Substitutions in a nanobody directed at an EthD domain-containing protein

The target was an EthD domain-containing protein from Alphaproteobacteria.

Target sequence: MPAAFFIVRATVTDPAKRAAFDAWYSREHVPDAVKSFGATRAWRYWSLTEPSLHHAMYQFPDQDALDRAMSGPHLDRLIADFNRDWPDETRTREMLVLAEEFVP

Starting nanobody sequence: QVQLVESGGGLVQAGGSLRLSCGASGTISSIDVAGWYRQASGKQRELVASIFLSGSTNYADSVKGRFTISRDNAKNTVYLQMNSLKPEDTAVYYCKALVRLRDDSPFYWGQGTQVTVSS

Structure prediction before any mutation:
């Protein structure tokens, strides 16, 4: 079964908030999300071409595992936690299924 | 403000059929993924079926072959056709969708619609 991914892209428009956002995401949000979703791996990125854009990506063993994580109570709680601490920051989301992996 | 509104629930005899609808109110760009979930009294809510904008679908094993999820993108509406209903299908059915707005891509839940299957 191919791996599946959940991606959250947050826009932190105010540059003065980005350091605190970065620290909060690293210290609190990613560890909680990985544990709560049962993700196998996760990554965080700041965009090089859009400085306001933060990217979090969570890997799952397959689409069924992703669907269970998205259907559970933890997603709603994690969204509420984000909204409490970061009420002005918008997010877009994506769900992917691995089609192919190339290893050079 | 966007709301998801479910309809089509009700009381039906075992072996019967119902069609649930989930419409998005308000101005949206698209429904990127939607799912039907159900919660029987005293049980955890479970995924029944999901459909992506791409048309990809997923079904719980307990409903495969009996339920069909579909969508009408022009109406921003998602459907669940439920055939060969069993008493075990009795639950509140909820729609959940990832909705695309101009600057945001939030998840929404509907308020739920009761489905009761009598033996």
């Amino acid at each position: 079964m191919p791996a599946a991914f959940f991606i959250v892209r947050a826009t932190v428009t105010d540059p003065a908030k980005r350091a605190a956002f970065d620290a909060w995401y690293s210290r609190e949000h990613v560890p909680d999300a990985v544990k709560s979703f049962g993700a196998t791996r996760a990554w965080r990125y700041w965009s090089l071409t859009e400085p306001s854009l933060h990217h979090a990506m969570y890997q799952f063993p397959d689409q069924d595992a992703l669907d269970r994580a998205m259907s559970g109570p933890h997603l709603d709680r994690l969204i509420a936690d984000f909204n409490r601490d970061w009420p002005d920051e918008t997010r877009t989301r994506e769900m992917l299924v691995l089609a192919e992996e190339f290893v050079p | 403000q966007v709301q998801l509104v479910e309809s089509g629930g009700g009381l039906v005899q075992a072996g019967g059929s119902l069609r649930l609808s989930c419409g998005a109110s308000g101005t949206i760009s698209s429904i990127d993924v939607a799912g039907w979930y159900r919660q029987a009294s005293g049980k955890q809510r479970e995924l029944v079926a999901s459909i992506f904008l791409s048309g990809s679908t997923n079904y719980a094993d307990s409903v495969k072959g009996r339920f069909t999820i579909s969508r009408d993108n022009a109406k921003n509406t998602v459907y669940l056709q439920m055939n060969s209903l069993k008493p075990e299908d009795t639950a509140v059915y909820y729609c959940k969708a990832l909705v695309r707005l101009r600057d945001d891509s939030p998840f929404y839940w509907g308020q739920g619609t009761q489905v009761t299957v009598s033996s």

Nothing was measured experimentally; all structures and binding effects were computed predictions.

1. The opening round tested Asp104Tyr in the binder's CDR3, where the aspartate lay against target Thr90 and hydrogen-bonded to the backbone of Arg91. In the mutant, predicted binding was preserved. Tyrosine only grazed target Arg91 and Thr92, and binder Ser105 lost its contact with Thr92, suggesting that the original contacts contributed little. The starting design remained the baseline, the best design so far.

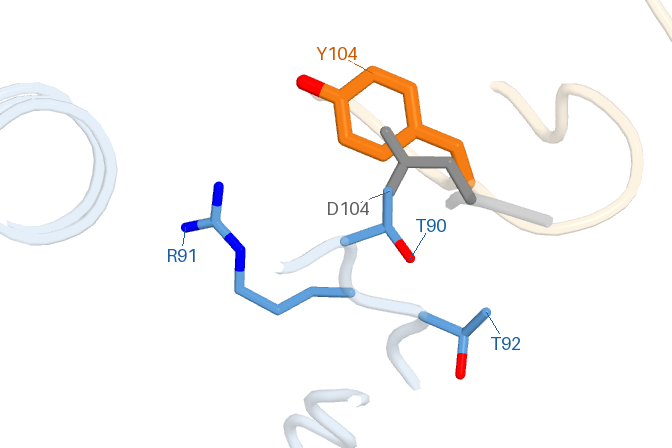
Asp104Tyr, with the old side chain in gray, the new one in orange, and target Thr90, Arg91 and Thr92 in blue. Dashes in these pictures mark polar contacts in a single prediction; the text follows the consensus of the predictions, so the two can differ.

2. Phe52Tyr added a hydroxyl to a CDR2 ring that rested on target Met95. In the predictions, the mutant looked like a large improvement, and it became the baseline. Tyrosine kept the Met95 contact and hydrogen-bonded to target Asp67, probably helping by engaging a strand and a helix with one side chain.

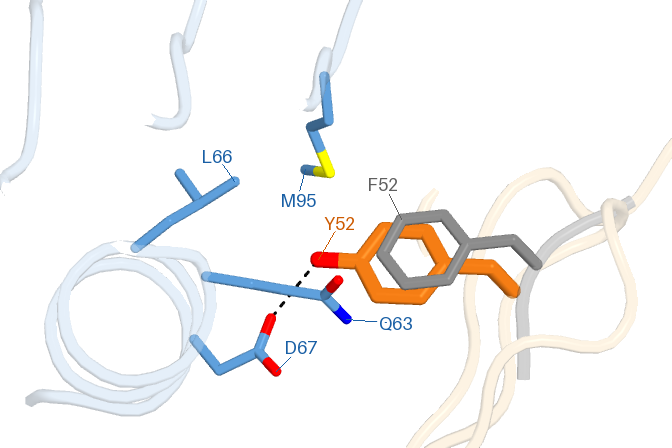
Phe52Tyr beside target Gln63, Leu66, Asp67 and Met95.

3. Tyr52His replaced the tyrosine that now spanned target Asp67 and Met95. The binder bearing it was predicted to underperform the baseline. Histidine retained both contacts and also hydrogen-bonded to target Gln63, while binder Asp104 parted from target Thr90. The smaller, more polar ring may have covered the methionine less well.

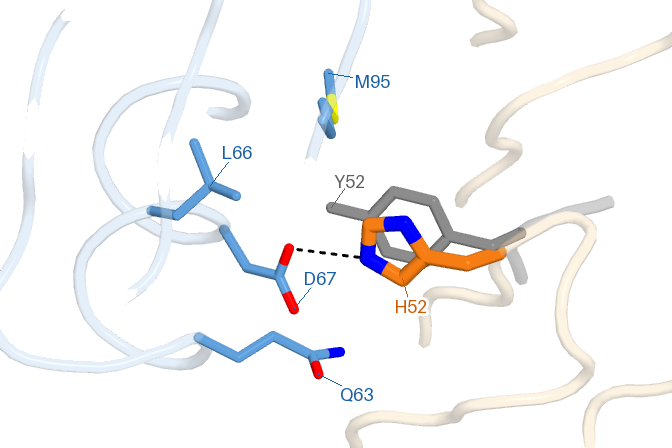
Tyr52His with target Gln63, Leu66, Asp67 and Met95.

4. Val33Thr altered a CDR1 residue that also leaned on target Met95. The substitution amounted to a predicted loss for binding. Threonine made only marginal contact with Met95, and binder Asn58 lost its hydrogen bond to target Asp67, although binder Tyr52 and Leu98 gained packing against Asp67 and Met95, respectively. A hydroxyl presumably suited the nonpolar methionine less than a methyl group did.

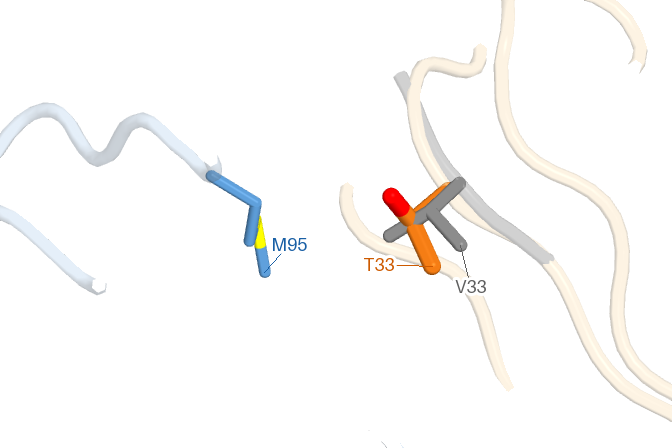
Val33Thr next to target Met95.

5. Tyr52Leu exchanged the ring touching target Asp67 and Met95 for an aliphatic side chain. In the model, this greatly weakened binding. Leucine lost both partners and met target Val97 instead. Binder Leu47 and Ser50 gained contacts on the Asp67 helix, but binder Asp104 and Trp109 lost theirs elsewhere. Hydrophobicity alone appeared insufficient at this position.

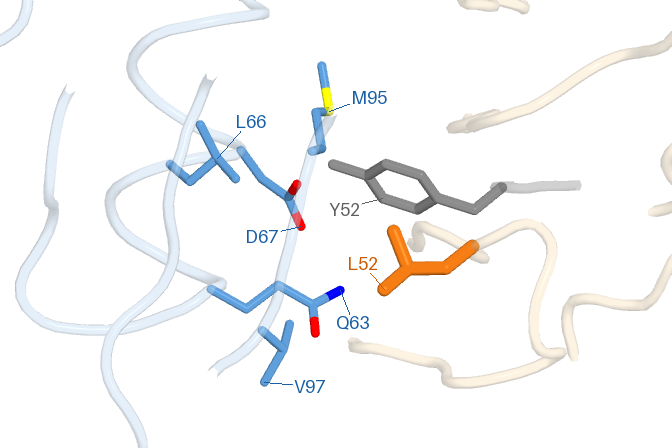
Tyr52Leu among target Gln63, Asp67, Met95 and Val97.

6. Asp104Glu lengthened the acidic residue that contacted target Thr90 and the Arg91 backbone. Its computed effect on binding was favorable, and it was carried forward. Glutamate stayed against Thr90 but gave up the backbone hydrogen bond, so the contacts did not explain the gain.

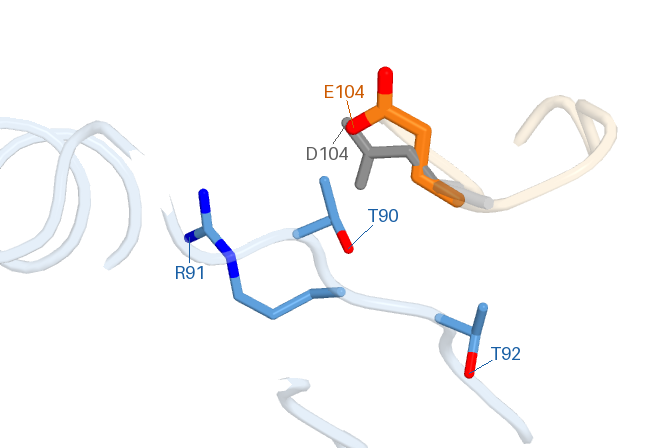
Asp104Glu alongside target Thr90, Arg91 and Thr92.

7. Ser105Gly removed a CDR3 side chain that hydrogen-bonded to the backbone of target Arg93; the serine's own backbone bonded to Arg91 and Arg93. In the mutant, predicted binding was diminished. Glycine kept the main-chain bonds, which pointed to the missing hydroxyl, or to added flexibility, as the cost.

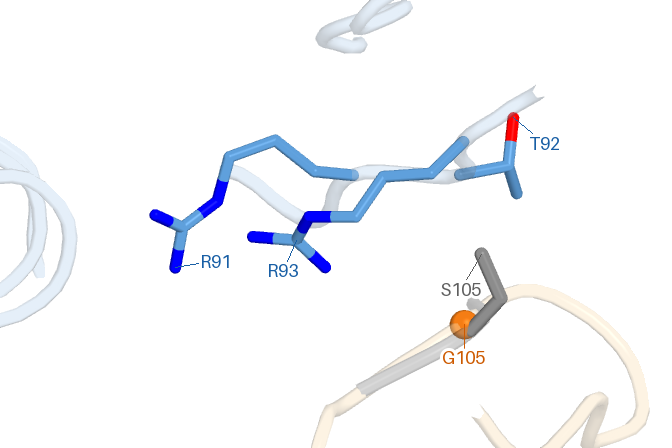
Ser105Gly with target Arg91, Thr92 and Arg93.

8. Ser105Trp placed an indole at the same position, where serine was bonded to target Arg91 and Arg93. Computationally, the mutant looked like a long step backward. The complex could not be modelled reliably, plausibly because the closely paired backbones left no room for so large a ring.

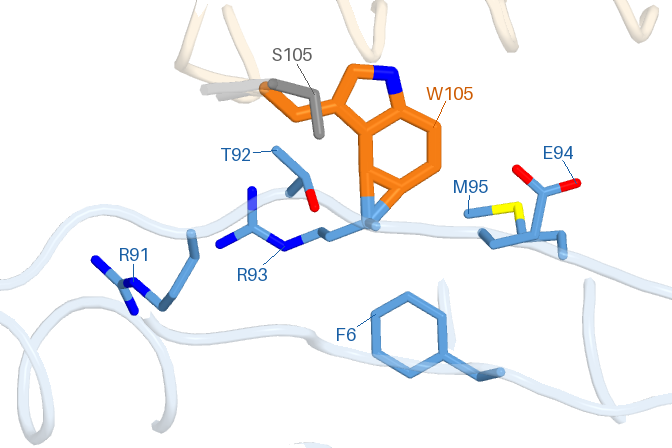
Ser105Trp with target Phe6 and the stretch from Arg91 to Met95.

9. Leu98Asp introduced a charge where a CDR3 leucine lay against target Arg93. The binder bearing it fell far short of the baseline in predicted binding. No dependable binding geometry emerged. Although aspartate could in principle pair with arginine, the position probably called for nonpolar packing, and burying a carboxylate is costly.

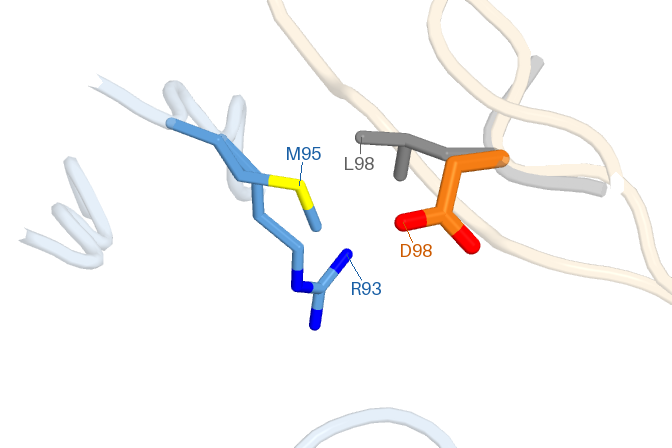
Leu98Asp, superimposed on the earlier design's pose, with target Arg93 and Met95.

10. Ser105Ala deleted only the hydroxyl that bonded to the backbone of target Arg93. This read as a loss for modelled binding. Alanine preserved the main-chain bonds and touched target Thr92. Since alanine lacks the flexibility of glycine, the absent hydroxyl was the likeliest cause of both results.

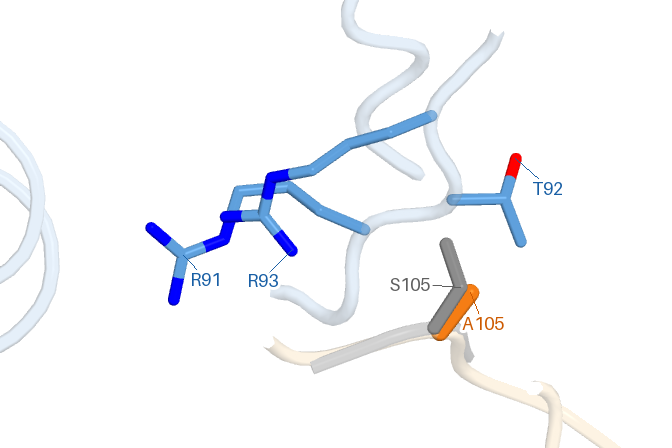
Ser105Ala beside target Arg91, Thr92 and Arg93.

11. Asn58Arg replaced a CDR2 asparagine that hydrogen-bonded to target Asp67. The substitution strengthened predicted binding and entered the baseline. Arginine formed a salt bridge with target Asp64 and lay along Asp67. Complementing this acidic helix face apparently outweighed any repulsion from nearby target Arg68.

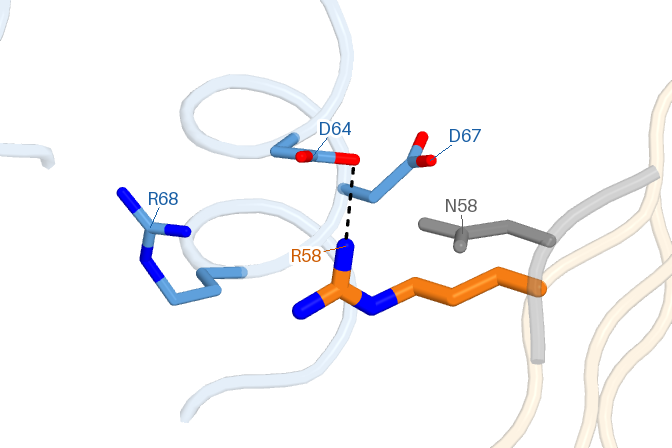
Asn58Arg with target Asp64, Asp67 and Arg68.

12. Tyr52Arg put a positive charge in place of the ring contacting target Asp67 and Met95. On evaluation, its predicted effect was strongly unfavorable. Arginine made a salt bridge with Asp67 but left Met95, and binder Ser56 and Glu104 lost contact with target Gln63 and Thr90, respectively. Charge pairing seemingly could not replace aromatic packing.

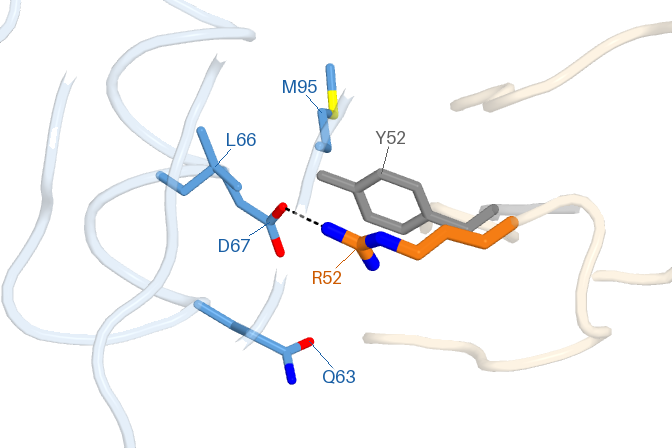
Tyr52Arg near target Gln63, Leu66, Asp67 and Met95.

13. Pro106Trp enlarged a CDR3 residue that only brushed target Arg93. In the mutant, computed binding was reduced, even though tryptophan settled against target Thr90 and Arg91. Proline may have mattered more for restraining the loop than for touching the target.

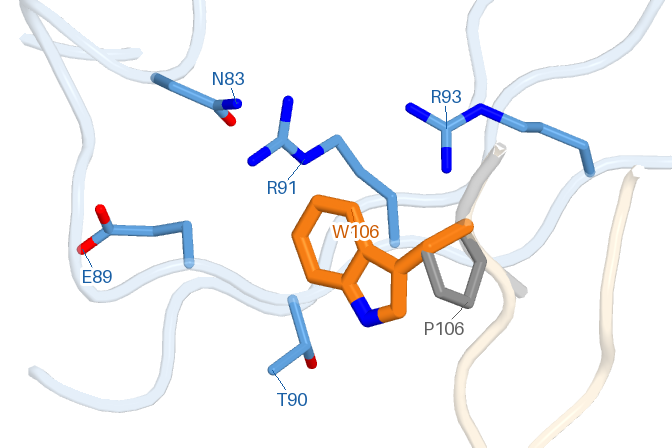
Pro106Trp with target Asn83, Glu89, Thr90, Arg91 and Arg93.

14. Glu104Phe swapped the glutamate resting on target Thr90 for an aromatic residue. The mutant looked like a major setback in the predictions. Phenylalanine contacted both Thr90 and Arg91, so lost packing was no explanation. Removing an acid near an arginine may have contributed, although the neutral exchange of aspartate for tyrosine in round 1 argued against charge alone.

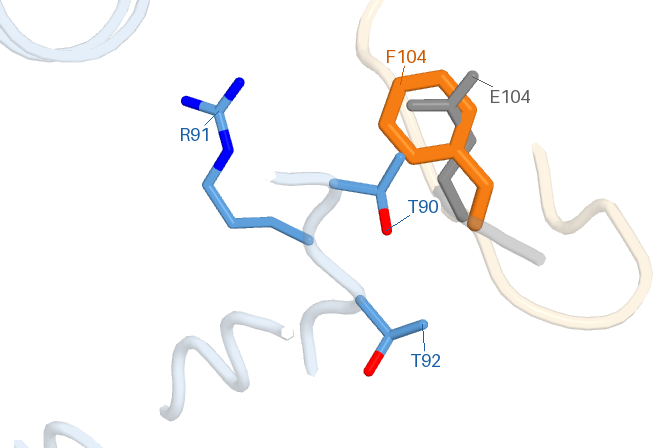
Glu104Phe alongside target Thr90, Arg91 and Thr92.

15. Lys96Val shortened a CDR3 residue that hydrogen-bonded to the backbone of target Met70 and formed a salt bridge with Asp76. The resulting binder was predicted to underperform the baseline by a wide margin. Its placement on the target was uncertain, presumably because valine had neither the reach nor the charge for those interactions.

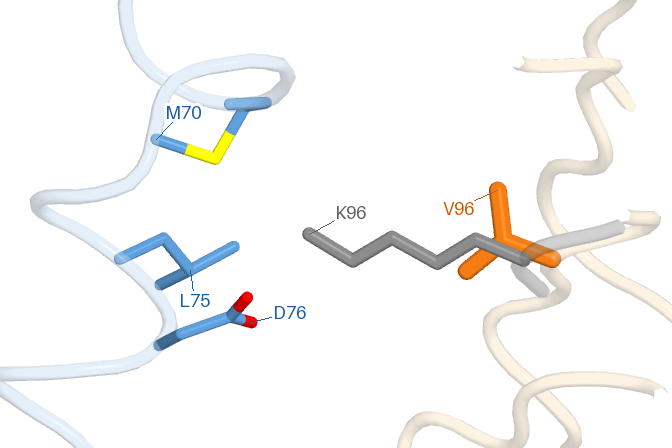
Lys96Val with target Met70, Leu75 and Asp76.

16. Glu104Pro put a cyclic residue where glutamate touched target Thr90. The substitution amounted to a severe loss for predicted binding. The model gave no trustworthy arrangement of the complex. Proline restricts the backbone, and may have disturbed the pairing of neighbouring binder Ser105 with the target strand.

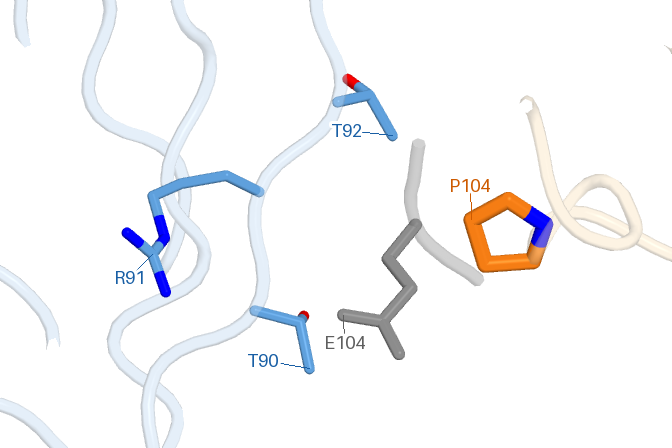
Glu104Pro, overlaid on the earlier design's pose, with target Thr90, Arg91 and Thr92.

17. Phe107Gly removed a CDR3 ring nestled against target Leu75, Ile79 and Arg93. This sharply weakened modelled binding. The binder could no longer be positioned with confidence, consistent with the ring serving as a hydrophobic anchor between helix and strand.

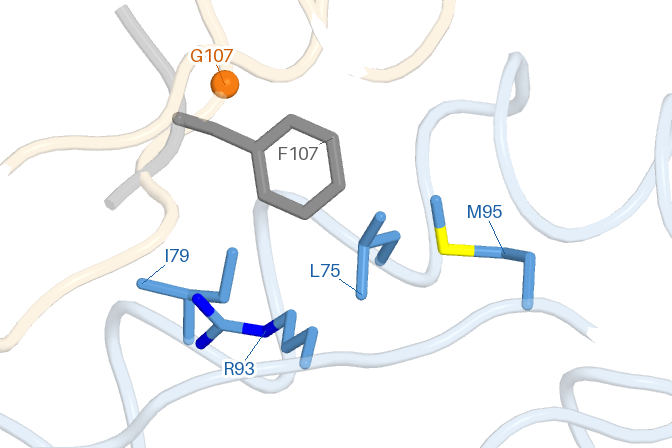
Phe107Gly among target Leu75, Ile79, Arg93 and Met95.

The best design overall was Phe52Tyr+Asn58Arg+Asp104Glu, the baseline established in round 11. Its interface was modelled with confidence, and its predicted binding was far better than that of the starting nanobody.

Final sequence: QVQLVESGGGLVQAGGSLRLSCGASGTISSIDVAGWYRQASGKQRELVASIYLSGSTRYADSVKGRFTISRDNAKNTVYLQMNSLKPEDTAVYYCKALVRLRDESPFYWGQGTQVTVSS

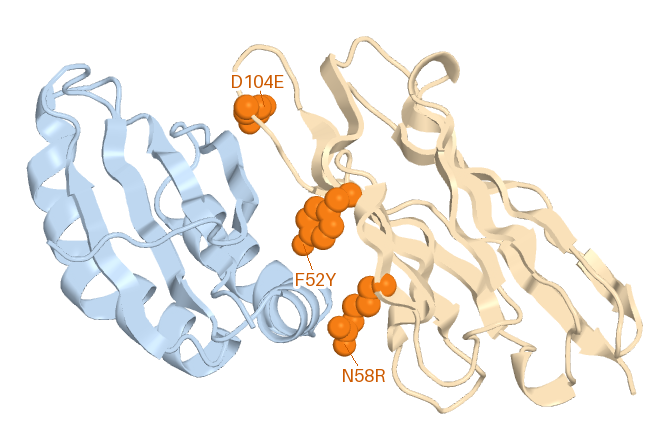
The final complex, with the target in pale blue, the binder in pale orange, and the side chains of Phe52Tyr+Asn58Arg+Asp104Glu as orange spheres.

Taken together, the predictions favored a binder that engaged both the target's helices and its Arg91–Met95 strand. Binder position 52 was best served by tyrosine, which combined a ring on target Met95 with a hydrogen bond to Asp67. Nonpolar side chains were preferred at binder positions 33, 98 and 107, facing target Met95, Arg93 and the Leu75–Ile79 patch, respectively. Long basic side chains suited the helical aspartates, with binder Arg58 reaching Asp64 and binder Lys96 reaching Asp76. Along the strand, the preferred CDR3 segment was Glu104, Ser105 and Pro106, with the serine bonding through both backbone and hydroxyl.

The predictions disfavored added polarity at binder positions 33 and 98, loss of the rings at 52 and 107, and a short, uncharged residue at 96. They also argued against phenylalanine or proline at 104, removal of the hydroxyl at 105, and tryptophan at 105 or 106. Additional contacts, such as those made by binder His52, Phe104 and Trp106, were not in themselves a route to better predicted binding.